The target is a phosphoesterase from Abyssicoccus albus.

Target sequence: MVDKIIVVSDNHGEQGILQQIRNRHRDGSKFIHLGDSEFAHDDKELEGYLTVTGNVDHDASFAKDEVLTIENLTIYFSHGHLHHIGQSRYELAIDARAHNAQIALYGHSHVRKFEEIDGVFVINPGSITQSRGEDPESYLVIECDGEQLQLKWMTRDGNVMSKEEISIRC

Starting minibinder: QRTEEEQRALRKIRKIFKRIKERFRERMERRRRNGEDEEDEEEERYRFRRNMRKFEERAERDPIAFLRYLERLLRR

Predicted starting complex, target first:
């Protein structure tokens, strides 16, 4: 019974923010960290987060990518640096399709983004600490209402910045 | 018989597929070290291999069209 999937990325060693978000969304949530945490894999800051490695992480214990399946929803995620997302997102989208994922999550660029590529929704939550676009720092909340996914990009304080709705049976 | 342009397209596509397969292998190896369920792993391997085979067949049939297809999807 997972009500929400919380996606955070690129905190670059900032203490406390991951715990704050975890406490805000405690019950019924699954937590994903897309990398560049700059913590060891067993650091309490990452407790509760399914975490992948970013390009500045040094702990070899982190996975490079992951797949999460909840009922009919399959999510592929990686930091993106190994998929060369600075050039394009097509390698990431193909990798997600190879896993039957409807959603591919990535970070690395610090720019929140929402795209549909070859039937995969390719989504960046932005950086929680160091946004590079015109948007403020952000993270992503994914909620299933049965037939649709609600995507909400949140400010650091938990206010909704932007919304998207996707028709995915979940 | 392939043109030079087709051969260049295939080389680019094959590098992408190689990286994708390598990441999959590494993830499966990591899960095995961590004691993951082998039944779930076998089904995942089958689906991944089938999907990759389909991509490989499309790319071999017309590599220029396949590379163009990838590039067009990203310009939206």

All structures and binding outcomes here are computed predictions, not measurements.

## Mutant 1: F48->K + L70->F

With F48->K + L70->F, the binder is predicted to be looser than the parent sequence, meaning the best design so far. In binder helix 2, K48 keeps the contacts with target A98 and H99 and adds a salt bridge to D95. In helix 3, F70 reaches beyond target Y90 and I94 to I117 and D118. However, binder N51 loses its hydrogen bond to the backbone of target R97. Partly burying a charge or crowding the interface could outweigh the gains, and either mutation may be responsible.

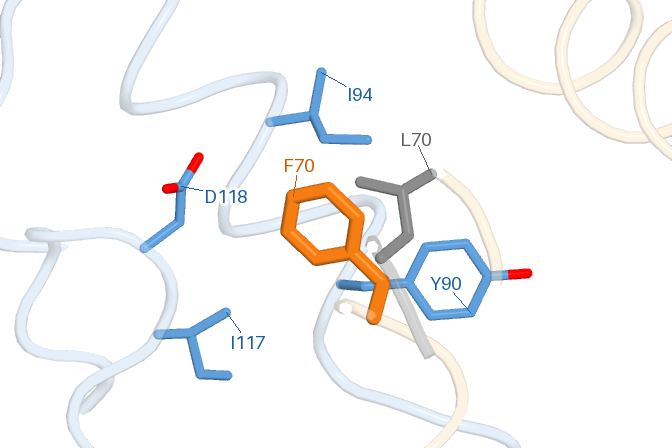
L70->F, with the old side chain in gray, the new one in orange, and target Y90, I94, I117 and D118 in blue. In every panel, a dashed line is a polar contact in that particular model; the description keeps to bonds found in a majority of the models.

## Mutant 2: I16->H

For I16->H, predicted binding deteriorates relative to the parent sequence. This helix 1 isoleucine rests against target Y90 and E91. Histidine hydrogen-bonds to E91 but loses Y90, as does binder L70. Although new contacts form elsewhere, the site seems to prefer a nonpolar side chain.

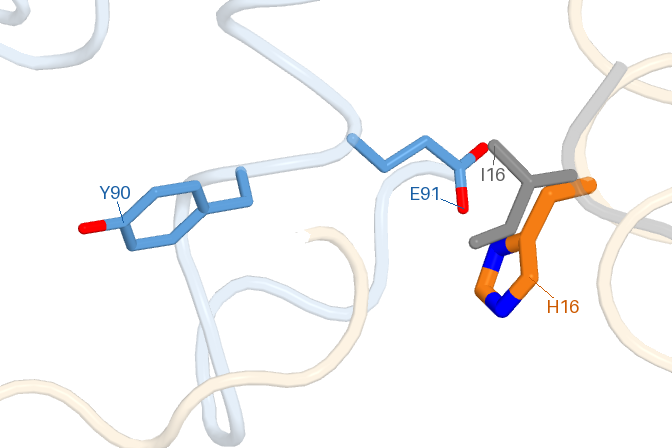
I16->H beside target Y90 and E91.

## Mutant 3: F24->H

F24->H retains the predicted affinity of the parent sequence. In helix 1, packing against target H99 gives way to a hydrogen bond with the same residue, apparently an even trade. Ties like this are not carried forward.

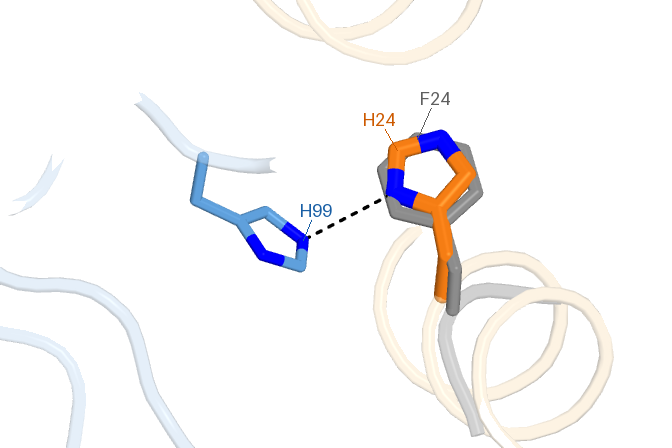
F24->H beside target H99.

## Mutant 4: D40->Q

D40->Q is predicted to be indistinguishable from the parent sequence. Neither side chain at this helix 2 position makes lasting contact with the target, which probably explains why removing the charge matters little.

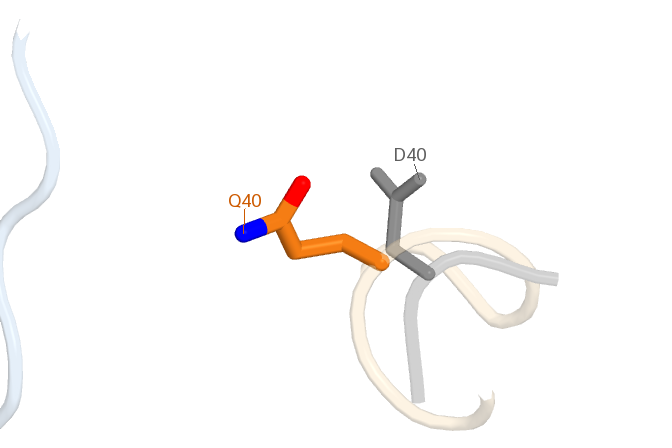
D40->Q, with no target residue close enough to show.

## Mutant 5: F66->Y + E71->N

With F66->Y + E71->N, the binder is expected to be tighter, and this mutant becomes the parent sequence. Neither helix 3 position steadily touches the target, before or after. Elsewhere, binder F55 takes over from M52 in contacting target A98. That hints at a subtle repositioning, but the contacts do not explain the gain.

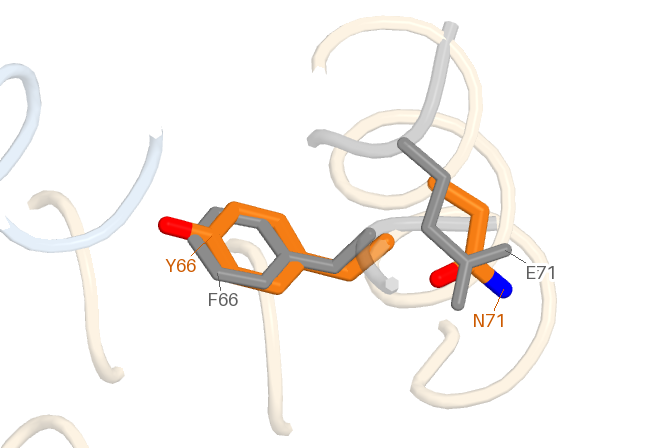
F66->Y + E71->N, with no target residue close enough to show.

## Mutant 6: F55->Y

For F55->Y, modelled binding deteriorates against the new parent sequence. The helix 2 phenylalanine lies against target I94, R97 and A98, and tyrosine loses I94. Binder N51 also loses its bond to the target R97 backbone, and binder L73 parts from target D118. The added hydroxyl may keep the ring from settling onto this largely nonpolar patch.

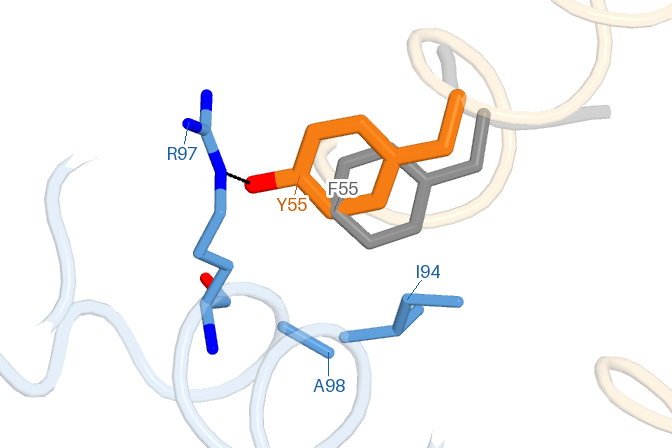
F55->Y with target I94, R97 and A98.

## Mutant 7: R31->Q

R31->Q retains the computed affinity of the parent sequence. The helix 1 arginine forms a salt bridge with target E66 and a hydrogen bond to the V67 backbone, and glutamine keeps neither. These bonds may be worth little because water competes for the same groups.

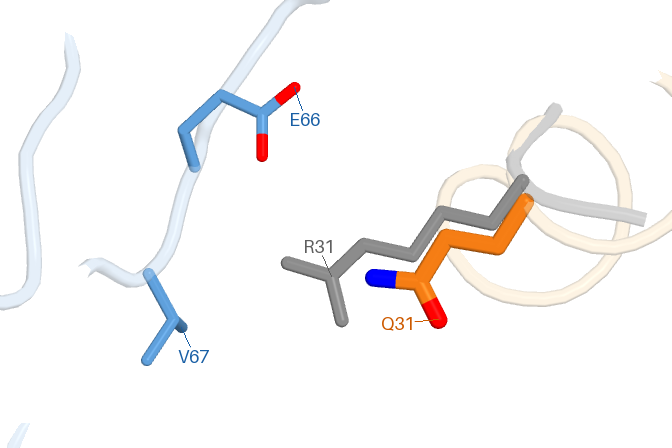
R31->Q with target E66 and V67.

## Mutant 8: I16->M + L73->I

I16->M + L73->I comes out tighter than the parent sequence in the predictions, and both mutations are carried forward. Methionine, flexible and nonpolar, keeps target Y90 and E91 while also reaching I94. In helix 3, I73 touches target Y90, I117 and D118 just as leucine does, and binder Y69 gains contact with I94. Fuller coverage of I94 is a plausible reason, though neither mutation is tested alone.

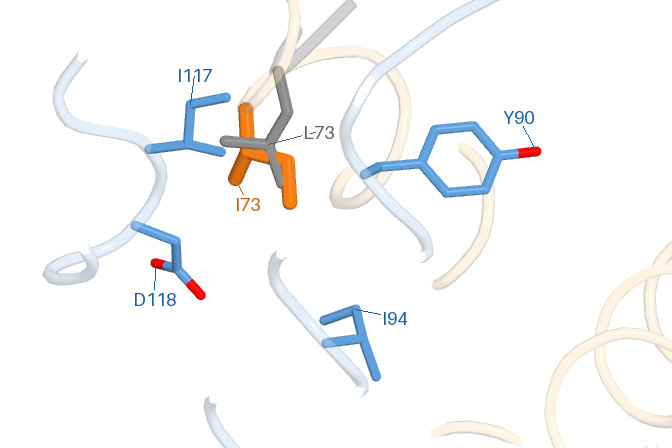
L73->I with target Y90, I94, I117 and D118.

## Mutant 9: R23->Y + L74->W

With R23->Y + L74->W, predicted binding is on par with the parent sequence. In helix 1, tyrosine keeps the hydrogen bond to the target L82 backbone but gives up one to H83, along with salt bridges to E91 and D95. In helix 3, tryptophan adds target I117 to leucine's contacts with S88, R89 and Y90. The effects may cancel, or both may be small.

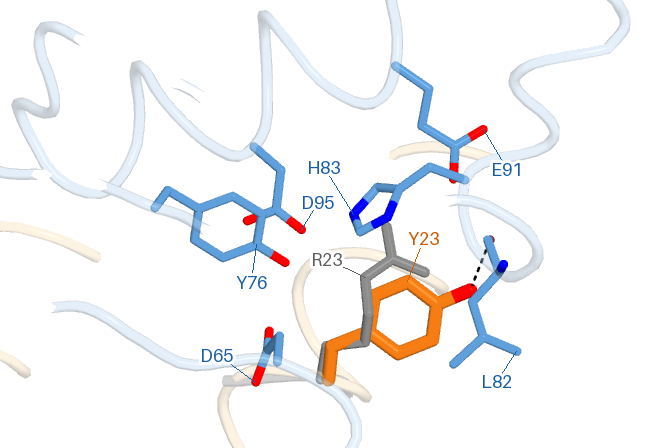
R23->Y with nearby target residues, including L82, H83, E91 and D95.

## Mutant 10: R19->S

For R19->S, predicted binding is essentially unchanged. Shortening this helix 1 side chain removes packing against target H84 and a salt bridge to E91, which serine only grazes. The bridge may be dispensable because binder R23 also pairs with target E91.

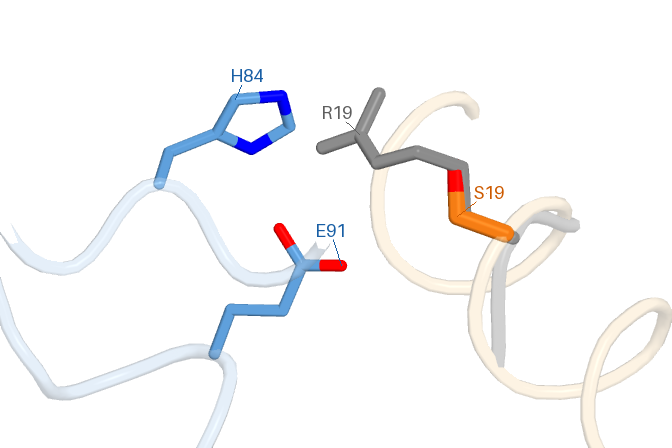
R19->S with target H84 and E91.

## Mutant 11: L74->N + R76->I

L74->N + R76->I retains the modelled affinity of the parent sequence. Asparagine stays against target S88 and Y90 and hydrogen-bonds to the R89 backbone. At the binder's tail, isoleucine loses arginine's bond to the backbone of target E116. Position 74 apparently does not require a hydrophobic side chain.

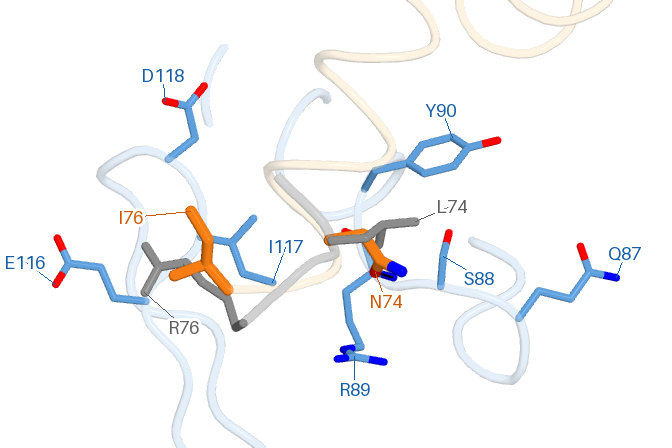
L74->N + R76->I with nearby target residues, including S88, R89, Y90 and E116.

## Mutant 12: L74->G

L74->G is predicted to bind more tightly than the parent sequence and replaces it. Leucine's packing against target S88, R89 and Y90 disappears, and the glycine backbone hydrogen-bonds to S88. Having no side chain may let the end of helix 3 approach or bend in a way that leucine, tryptophan and asparagine discourage.

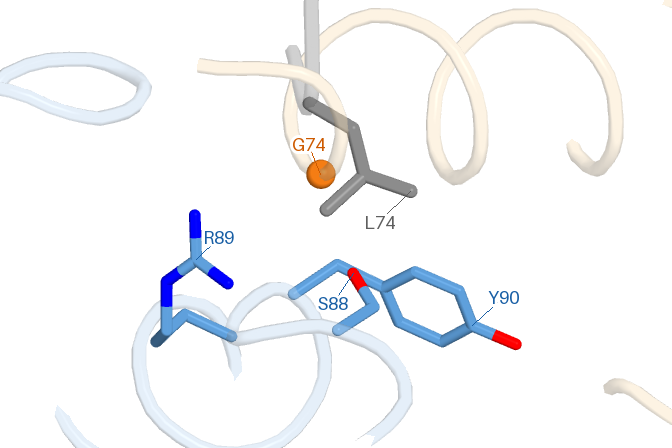
L74->G with target S88, R89 and Y90.

## Mutant 13: R30->Y + F55->D

With R30->Y + F55->D, the binder is expected to be looser than the parent sequence. In helix 1, Y30 keeps target A63 and adds F62 and a hydrogen bond to the S61 backbone. Binder D55 forms a salt bridge with target R97 but forfeits the ring's packing against I94, R97 and A98. That loss is the likelier cause, given the result of F55->Y.

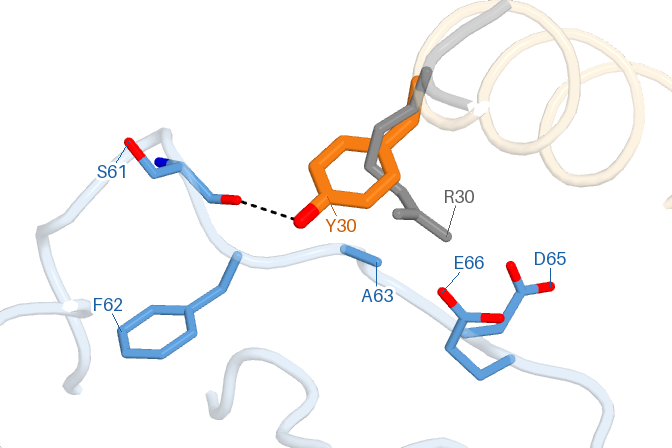
R30->Y with nearby target residues, including S61, F62 and A63.

## Mutant 14: R50->V + I73->E

For R50->V + I73->E, computed binding deteriorates relative to the parent sequence. R50 in helix 2 only brushes target N100, so valine has little contact to lose. Glutamate at 73 loses target Y90, I117 and D118, and binder G74 loses its bond to target S88. A negative charge probably fits poorly between nonpolar side chains and the acidic D118.

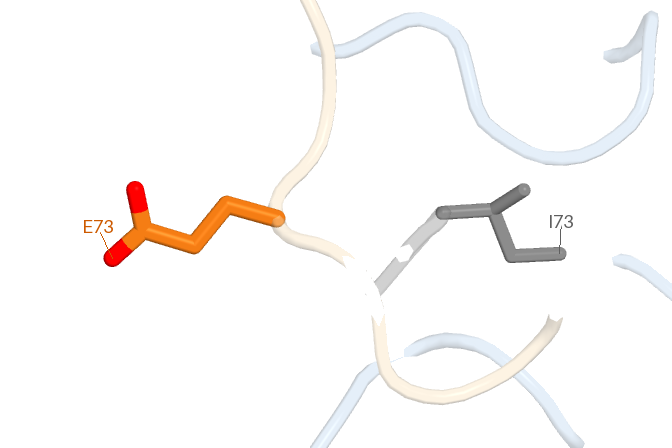
I73->E, with the old binder overlaid on the new pose and no target residue close enough to show.

## Mutant 15: R50->L + Y69->L

R50->L + Y69->L diminishes predicted affinity versus the parent sequence. Position 50 again loses only a faint contact. Leucine at 69 gives up tyrosine's hydrogen bond to target D118 and its packing against I94, while binder I73 slips off target Y90 and I117. This points to Y69 as an anchor, although a role for R50 cannot be excluded, since both mutants that replace it fare worse.

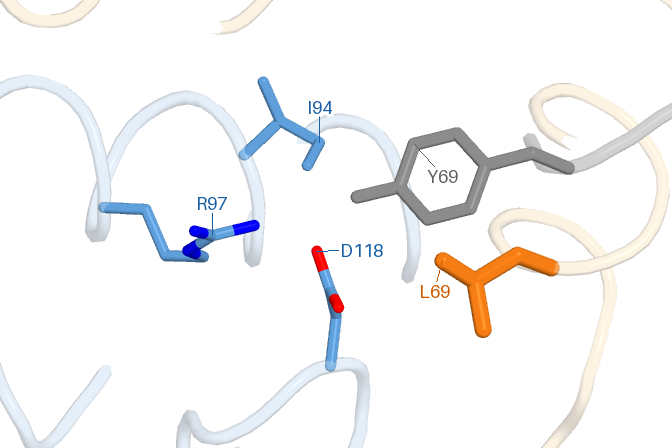
Y69->L with target I94, R97 and D118.

## Mutant 16: F17->V + N71->F

F17->V + N71->F comes out looser than the parent sequence in the predictions. F17 in helix 1 just reaches target I94, N71 just reaches target Y90, and neither replacement holds a contact. Binder F55 also loses target R97 and A98, suggesting an indirect effect on how the helices sit together.

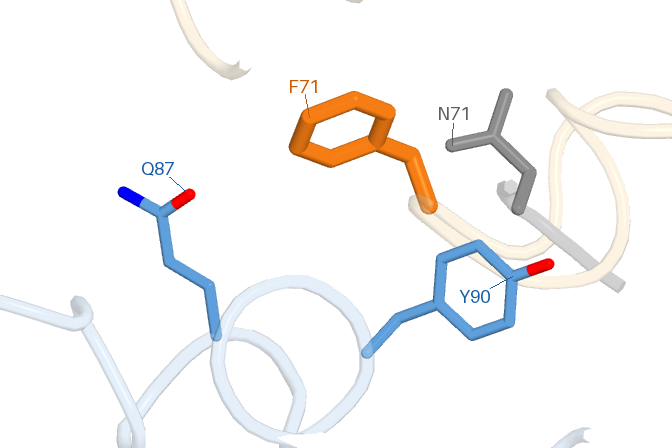
N71->F with target Q87 and Y90.

## Mutant 17: R47->P + R76->Q

With R47->P + R76->Q, predicted binding is on par with the parent sequence. Position 47 in helix 2 skims target A98 and N100 either way, and Q76 hydrogen-bonds to the backbone of target E116. Proline usually disrupts helices, but no net penalty appears here.

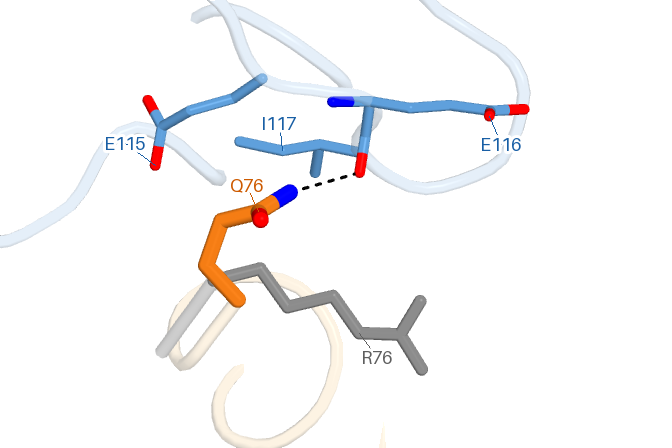
R76->Q with target E115, E116 and I117.

## What this target wants

The best design is mutant 12, which carries I16->M + F66->Y + E71->N + L73->I + L74->G and is predicted to bind far better than the starting minibinder.

Final sequence: QRTEEEQRALRKIRKMFKRIKERFRERMERRRRNGEDEEDEEEERYRFRRNMRKFEERAERDPIAYLRYLNRIGRR

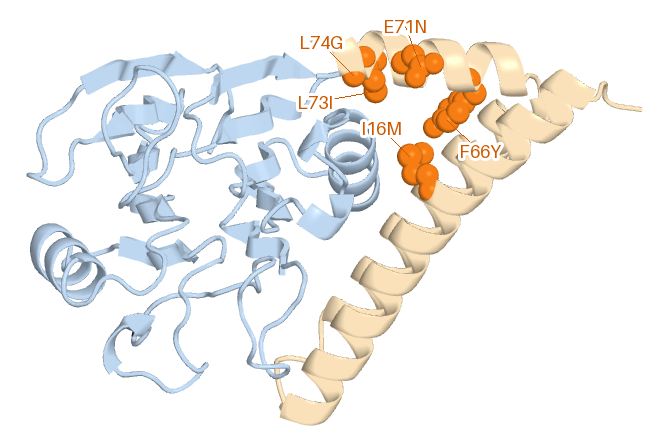
The final complex, with the target in pale blue, the binder in pale orange and the side chains that differ from the start as orange spheres.

The predictions favor nonpolar cover over the target helix bearing Y90, I94 and A98, extending to nearby I117. On the binder, that means an aliphatic side chain such as methionine at 16, phenylalanine at 55, a branched hydrophobe at 73 and tyrosine at 69, whose hydroxyl can also bond to target D118. Binder I20, F48, M52 and L70 complete this surface. Glycine is favored at 74, and Y66 and N71 help as a pair despite making little direct contact.

Around this core, binder R23, R27 and N51 supply polar bonds, though none is changed on its own. The salt bridges from R19 and R31 each appear expendable, and position 24 accepts phenylalanine or histidine.

The predictions argue against adding polarity at binder positions 16 and 55 and, on the weaker evidence of paired mutations, against charge at 48 or 73 and smaller side chains at 17 or 69. Above all, they discourage trading packing on target Y90 or I94 at the center of the interface for a new hydrogen bond or salt bridge.